The DUF982 domain-containing protein from Mesorhizobium presents a chemically mixed site. A largely helical surface exposes tryptophan, methionine and isoleucine among histidine and charged side chains, so a binder must cover nonpolar groups while accommodating their polar neighbours. Here the binder is a nanobody, numbered sequentially along its chain, as is the target. All structures and effects on binding are a prediction model's presumably reasonable estimates, not measurements.

Target: MRSFSSPVYVRTDRLGLCYGVDHVQKAAEQLRKWSKRGPRWHKAMILCQSALEGDPIDPQIIRKAFQAAAKEADMLFPSD

Starting nanobody: QVQLQESGGGLVQAGGSLRLSCAGSGRTFSDFIMAWFRQAPGKEREFVSSILMSIGITVYRDSVKGRFTIARDNAANAVYLQMNSLKPEDTAVYYCAALDVNTLRWYWGQGTQVTVSS

Structure prediction before any mutation:
Amino acid sequence: MRSFSSPVYVRTDRLGLCYGVDHVQKAAEQLRKWSKRGPRWHKAMILCQSALEGDPIDPQIIRKAFQAAAKEADMLFPSD
Amino acid sequence: QVQLQESGGGLVQAGGSLRLSCAGSGRTFSDFIMAWFRQAPGKEREFVSSILMSIGITVYRDSVKGRFTIARDNAANAVYLQMNSLKPEDTAVYYCAALDVNTLRWYWGQGTQVTVSS
């Protein structure tokens, strides 16, 4: 299992509620659901999928890419 | 029946150029990431470059940035990899791959050999 050092919190369908993404497979599943698919989405998806194919990619690199994709898609849940 | 067929590999001297092609069939690839991976003998398969077929944005492995260019032709259901300033360390079997972004399923070509001599 490829775990993040801490969750990335993303918006849900319910206003004010968030979902914590804490590993690569959850990140790939969230990326698939998003309709806004720009450059950050592309990089996050290819990093997630390369890691799931067995490439030894540091999960913290993937976390950073996923967070950027969430921000790009306006899905990042505000944190303090 | 998604099928991918690579072509354009061969033997080239260091500093030279090659253009790889990948033709896709069986369905339209508008919802795919098309990618090139490579595998040298005794090494793990590694990512080289990818293009999001819907909008044409690209990602490159750092070691090939500025030397390789990925391009798409949606009408021909094809992608290309222009490889310039080739080095012996680029020697590998190059694989075309397609990721269906809605199902997360990969499809793989058979590979084409690229050999760069000094």

Initially, the nanobody's Ile33 (CDR1) and Leu52 (CDR2) pack against target Trp41 and His42, while its Ser50 and the backbone of Ile57 hydrogen-bond to His42. CDR3 extends from target Ala28 to Glu53. Each variant mutates the nanobody and is compared with the template, the best design so far.

## Variant 1: CDR2 and CDR3

Ile57Met/Val101Leu is a poorer predicted binder. Met57 still touches target Gly38 and Pro39 but loses isoleucine's packing and backbone hydrogen bond with His42. Leu101 gives up valine's contact with target Trp41, and the nanobody's Asn102 loses its bond to target Arg37. Either mutation could be responsible.

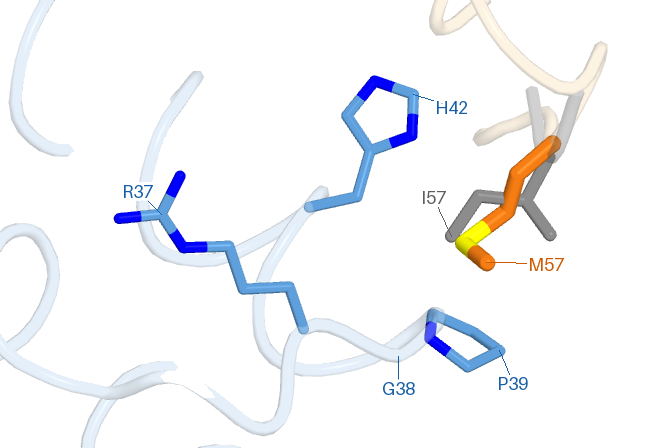
Ile57Met beside target Arg37, Gly38, Pro39 and His42, with the old side chain gray, the new one orange and target residues blue. Dashes in these pictures mark polar contacts in a single prediction; the description keeps to bonds found in a majority of the models.

## Variant 2: positions 52, 59 and 103

Leu52Trp/Val59Ser/Thr103Tyr brings a large predicted loss, and no reliable complex emerges. In the template, Leu52 lies against target Trp41 and His42, Val59 against His42 and Lys43, and Thr103 only grazes Arg32. Tryptophan may crowd the site, while serine offers less nonpolar surface.

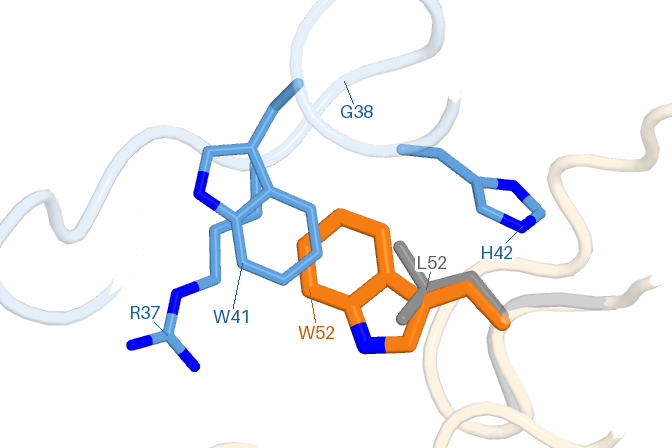
Leu52Trp, overlaid on the template's pose, near target Trp41 and His42.

## Variant 3: three aromatics

Met53Trp/Val101Tyr/Leu104Phe is predicted to strengthen binding and becomes the template. In CDR3, Tyr101 keeps valine's contact with target Trp41 and adds Met45. Phe104 retains target Ala28, Arg32 and Met45 and adds Glu29 and Gln49. Position 53 stays off the interface, and the nanobody's Asn102 loses its bond to Arg37. Broader packing may help, but no mutation is isolated.

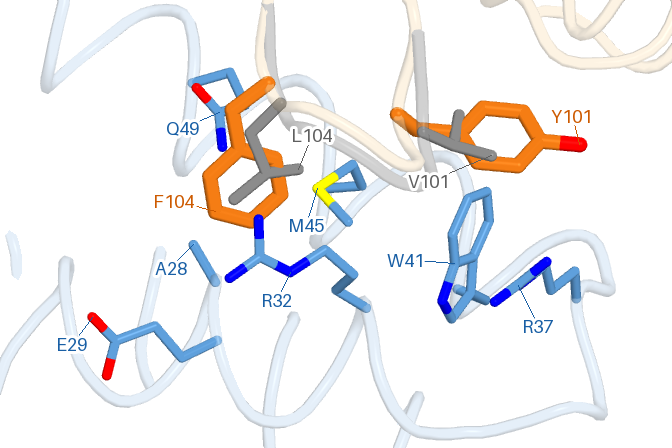
Leu104Phe and Val101Tyr with target Ala28, Glu29, Arg32, Trp41, Met45 and Gln49.

## Variant 4: along CDR2

With Ser50Asp/Ile51Leu/Ile55Leu, predicted affinity falls sharply and the binding geometry becomes uncertain. Both isoleucines touch the target only lightly, whereas the nanobody's Ser50 hydrogen-bonds to target His42. Replacing that small hydroxyl with a carboxylate, which is costly to desolvate, is a plausible cause.

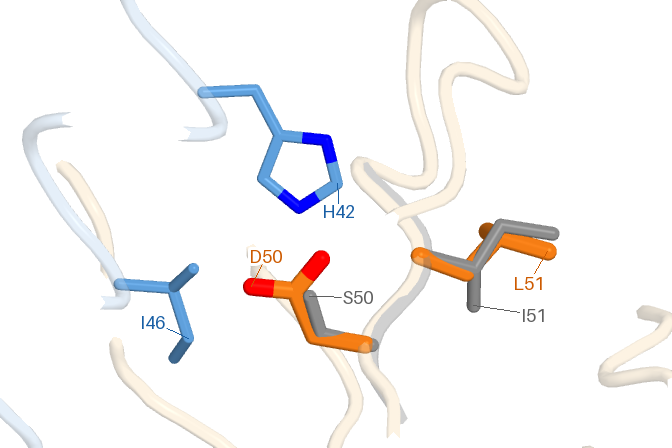
Ser50Asp and Ile51Leu, overlaid on the template's pose, near target His42 and Ile46.

## Variant 5: CDR1 and CDR2

Ile33Phe/Ile55Asp is a much poorer predicted binder. Phe33 adds target Trp41 and Ile46 to isoleucine's contacts with His42 and Met45. The new aspartate bonds to His42, where isoleucine merely brushed Arg37. However, the nanobody's Ser50 and Val59 lose their hold on His42, and its Tyr101 leaves Met45. The new contacts apparently displace more useful ones.

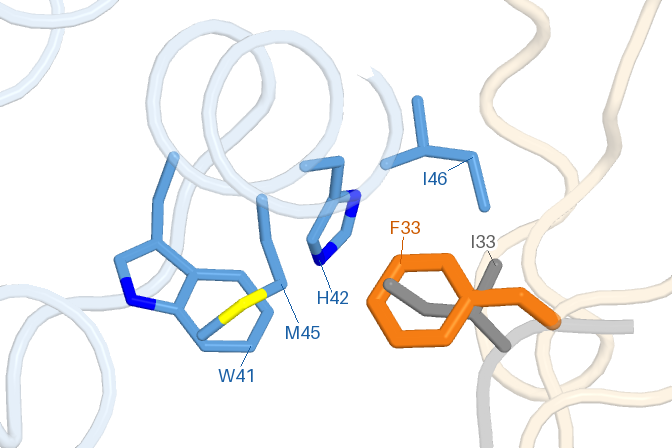
Ile33Phe with target Trp41, His42, Met45 and Ile46.

## Variant 6: polar substitutions

Ile57Gln/Leu99His/Asn102Asp is predicted to weaken binding greatly, leaving no trustworthy pose. The template's Ile57 rests on target Gly38 and Pro39 and bonds to His42 through its backbone. Its Leu99 meets Gln49, while Asn102 skims Arg32 and Arg37. An acid near these arginines looks attractive but does not rescue the combination.

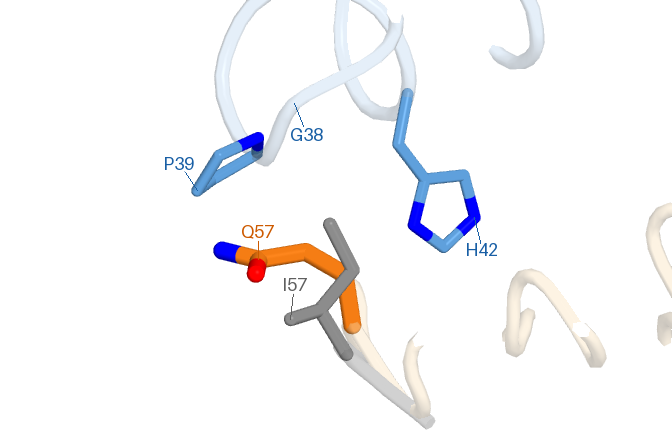
Ile57Gln, overlaid on the template's pose, near target Gly38, Pro39 and His42.

## Variant 7: positions 31 and 104

Asp31Glu/Phe104Leu yields a predicted gain and is carried forward. Neither acid at position 31 engages the target steadily. The restored leucine keeps phenylalanine's contacts except target Glu29, and Tyr101 leaves Met45. In the framework, Arg61 forms a salt bridge with target Asp55 and Trp108 packs against target Glu53, suggesting that the whole nanobody settles differently.

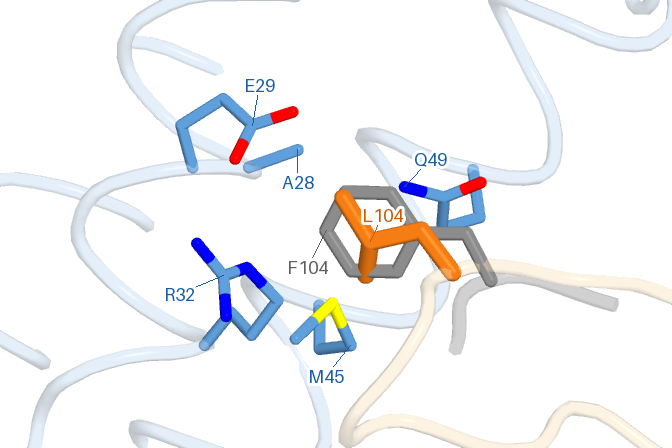
Phe104Leu with target Ala28, Glu29, Arg32, Met45 and Gln49.

## Variant 8: the CDR3 rings

Predicted affinity drops steeply with Tyr101Asn/Trp106Met, which cannot be placed with confidence. The template's Tyr101 covers target Arg37 and Trp41, and its Trp106 spans Ile46, Gln49 and Glu53. Smaller, nonaromatic side chains probably cannot replace these broad surfaces.

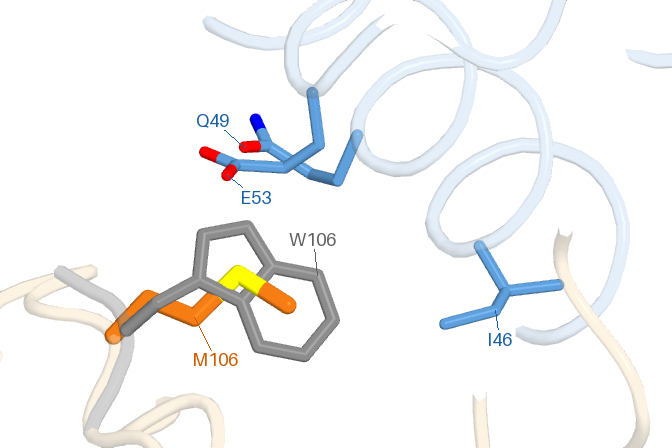
Trp106Met, overlaid on the template's pose, near target Ile46, Gln49 and Glu53.

## Variant 9: positions 28, 34 and 104

Thr28Asn/Met34Phe/Leu104Phe gives a predicted loss. The two CDR1 positions lack steady target contacts before and after. Phe104 again reaches target Glu29, but the nanobody's Ile33 separates from Trp41 and its Trp108 from Glu53.

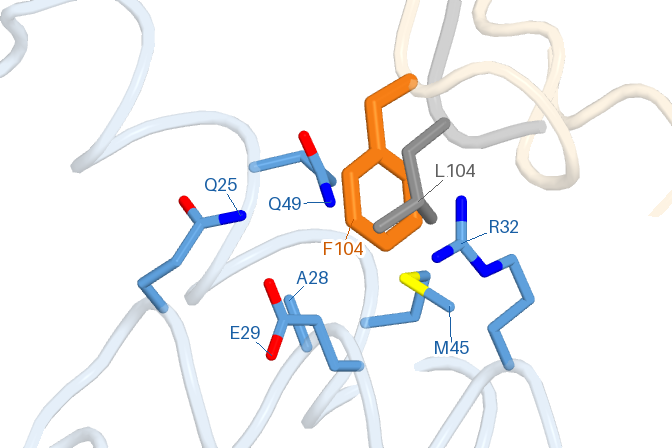
Leu104Phe among target Gln25, Ala28, Glu29, Arg32, Met45 and Gln49.

## Variant 10: positions 34, 58 and 104

For Met34Phe/Thr58Gln/Leu104Phe, the predicted loss is large. Position 34 remains off the interface, and Gln58, like threonine, only grazes target His42. Phe104 adds target Glu29 and Tyr101 regains Met45, but Ile33 leaves Trp41 and the Arg61 salt bridge breaks. The contacts do not clearly explain the size of the loss.

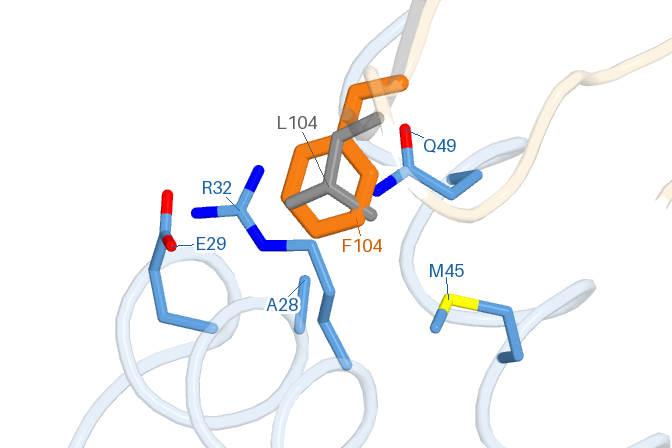
Leu104Phe with target Ala28, Glu29, Arg32, Met45 and Gln49.

## Variant 11: position 104

Leu104Phe alone is predicted to weaken binding. The ring adds target Glu29, Tyr101 regains Met45, and Trp106 hydrogen-bonds to Glu53. In exchange, Ile33 loses target Trp41, Trp106 loses Ile46, and Trp108 loses Glu53. The extra bulk seems to disturb packing elsewhere, so variant 3 may owe its predicted gain to its other mutations.

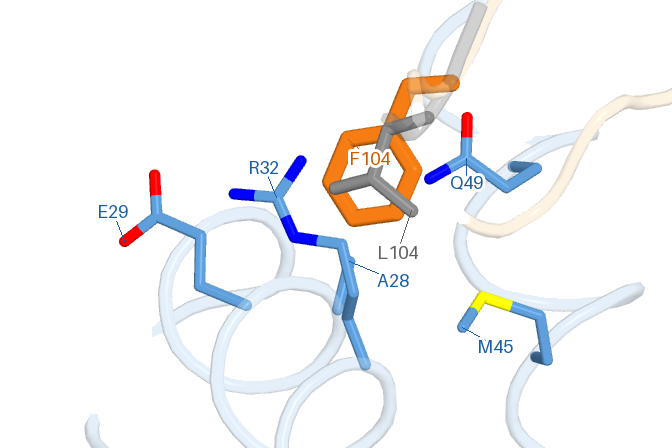
Leu104Phe beside target Ala28, Glu29, Arg32, Met45 and Gln49.

## Variant 12: positions 52 and 101

Leu52Phe/Tyr101Val lowers predicted affinity. Phe52 keeps target Trp41 and His42 and adds Arg37, which position 101 relinquishes while retaining Trp41. The nanobody's Ile33 also leaves Trp41, and its Leu104 leaves Ala28. Covering the arginine from CDR2 instead of CDR3 appears to be an unequal trade.

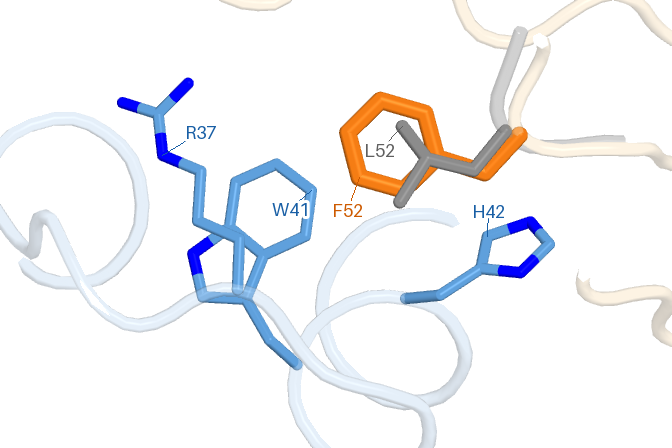
Leu52Phe with target Arg37, Trp41 and His42.

## Variant 13: positions 52, 57 and 102

Leu52Val/Ile57Phe/Asn102Lys is a far poorer predicted binder, with no dependable pose. Valine may fall short of leucine's reach to target Trp41 and His42, and phenylalanine may crowd Pro39 and His42, where isoleucine fits. Lysine also brings positive charge near target Arg32 and Arg37.

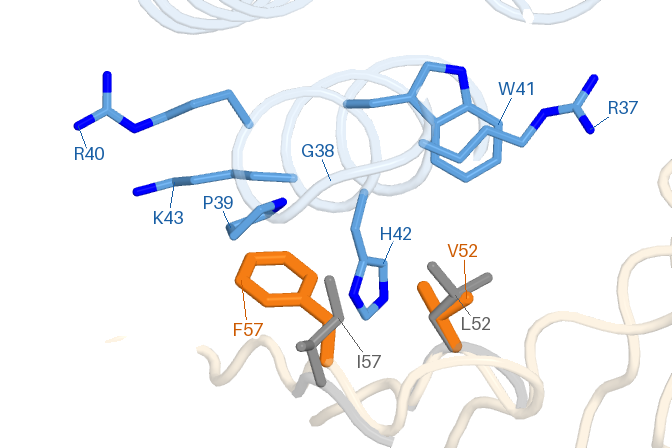
Ile57Phe and Leu52Val, overlaid on the template's pose, near target Pro39, Trp41 and His42.

## Variant 14: positions 52 and 99

Leu52Asp/Leu99Phe causes a large predicted loss. Asp52 hydrogen-bonds to target His42 but abandons Trp41, while Phe99 preserves leucine's contact with Gln49. The nanobody's Ile33 leaves Trp41, its Ser50 loses His42, and its Phe47 shifts from target Ile46 to target Ser50. A new salt bridge from framework Arg45 to target Glu53 apparently cannot offset this rearrangement.

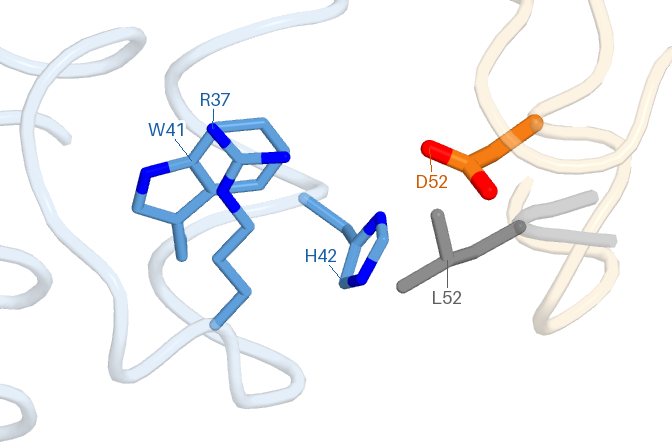
Leu52Asp with target Arg37, Trp41 and His42.

## Variant 15: positions 51, 52 and 99

Ile51Thr/Leu52Ile/Leu99Trp sharply reduces predicted affinity, and the complex becomes uncertain. The template's Ile51 scarcely meets target His42. Isoleucine at 52 branches closer to the backbone than leucine, which may spoil the fit against Trp41 and His42, and tryptophan at 99 may be too bulky beside Gln49.

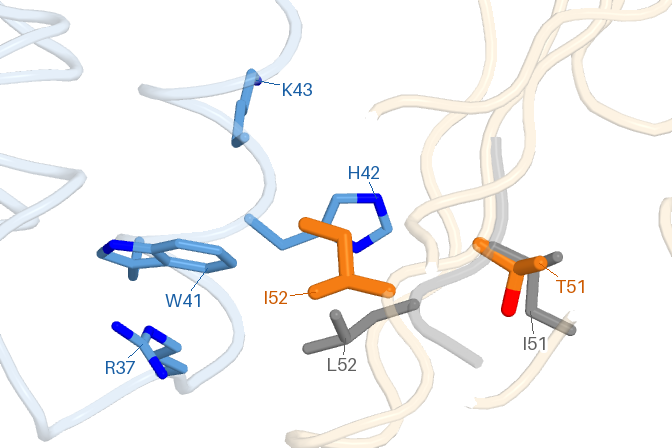
Leu52Ile and Ile51Thr, overlaid on the template's pose, near target Trp41 and His42.

## Variant 16: position 57

With Ile57Ser, predicted affinity rises, and the mutation is retained. Serine preserves the packing on target Pro39 and His42 and the backbone bond to His42, while adding a side-chain hydrogen bond to that histidine. The nanobody's Ile55 now rests on Gly38 and Pro39. A small hydroxyl probably lets CDR2 sit closer, as methionine, glutamine and phenylalanine may not.

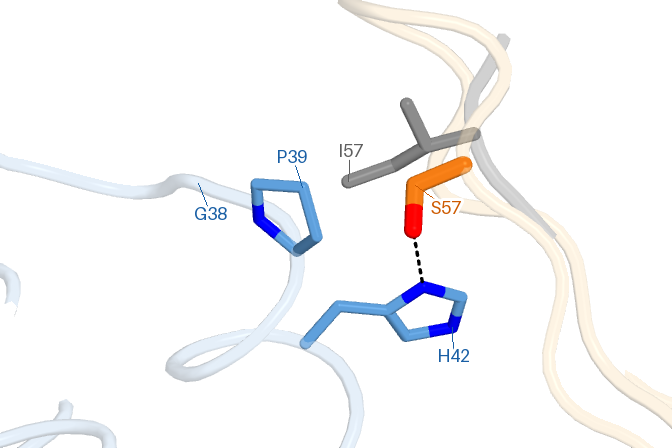
Ile57Ser with target Gly38, Pro39 and His42.

## What the site favors

The best design, Asp31Glu/Met53Trp/Ile57Ser/Val101Tyr, is a far better predicted binder than the start and has a confidently modelled interface. Glu31 and Trp53 make no steady target contact, so their contributions remain unexplained.

Final nanobody: QVQLQESGGGLVQAGGSLRLSCAGSGRTFSEFIMAWFRQAPGKEREFVSSILWSIGSTVYRDSVKGRFTIARDNAANAVYLQMNSLKPEDTAVYYCAALDYNTLRWYWGQGTQVTVSS

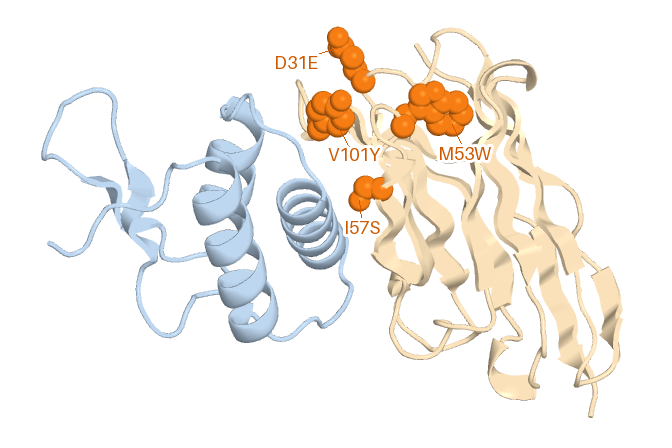
The final complex, target pale blue and nanobody pale orange, with side chains that differ from the start as orange spheres.

The predictions favor small hydroxyls at nanobody positions 50 and 57 to bond with target His42, surrounded by aliphatic packing from Ile33, Leu52 and Val59. In CDR3, they favor tyrosine at 101 over target Arg37 and Trp41, leucines at 99 and 104 against the helices, and tryptophan at 106 across Ile46, Gln49 and Glu53. Framework Phe47, Arg61 and Trp108 extend the interface to target Ile46, Asp55 and Glu53, respectively.

The predictions disfavor phenylalanine at 104, acids introduced into CDR2, and replacement of Leu52, although only the first is tested alone. Above all, they discourage adding a contact at the expense of established packing on target Trp41 or hydrogen bonds to His42.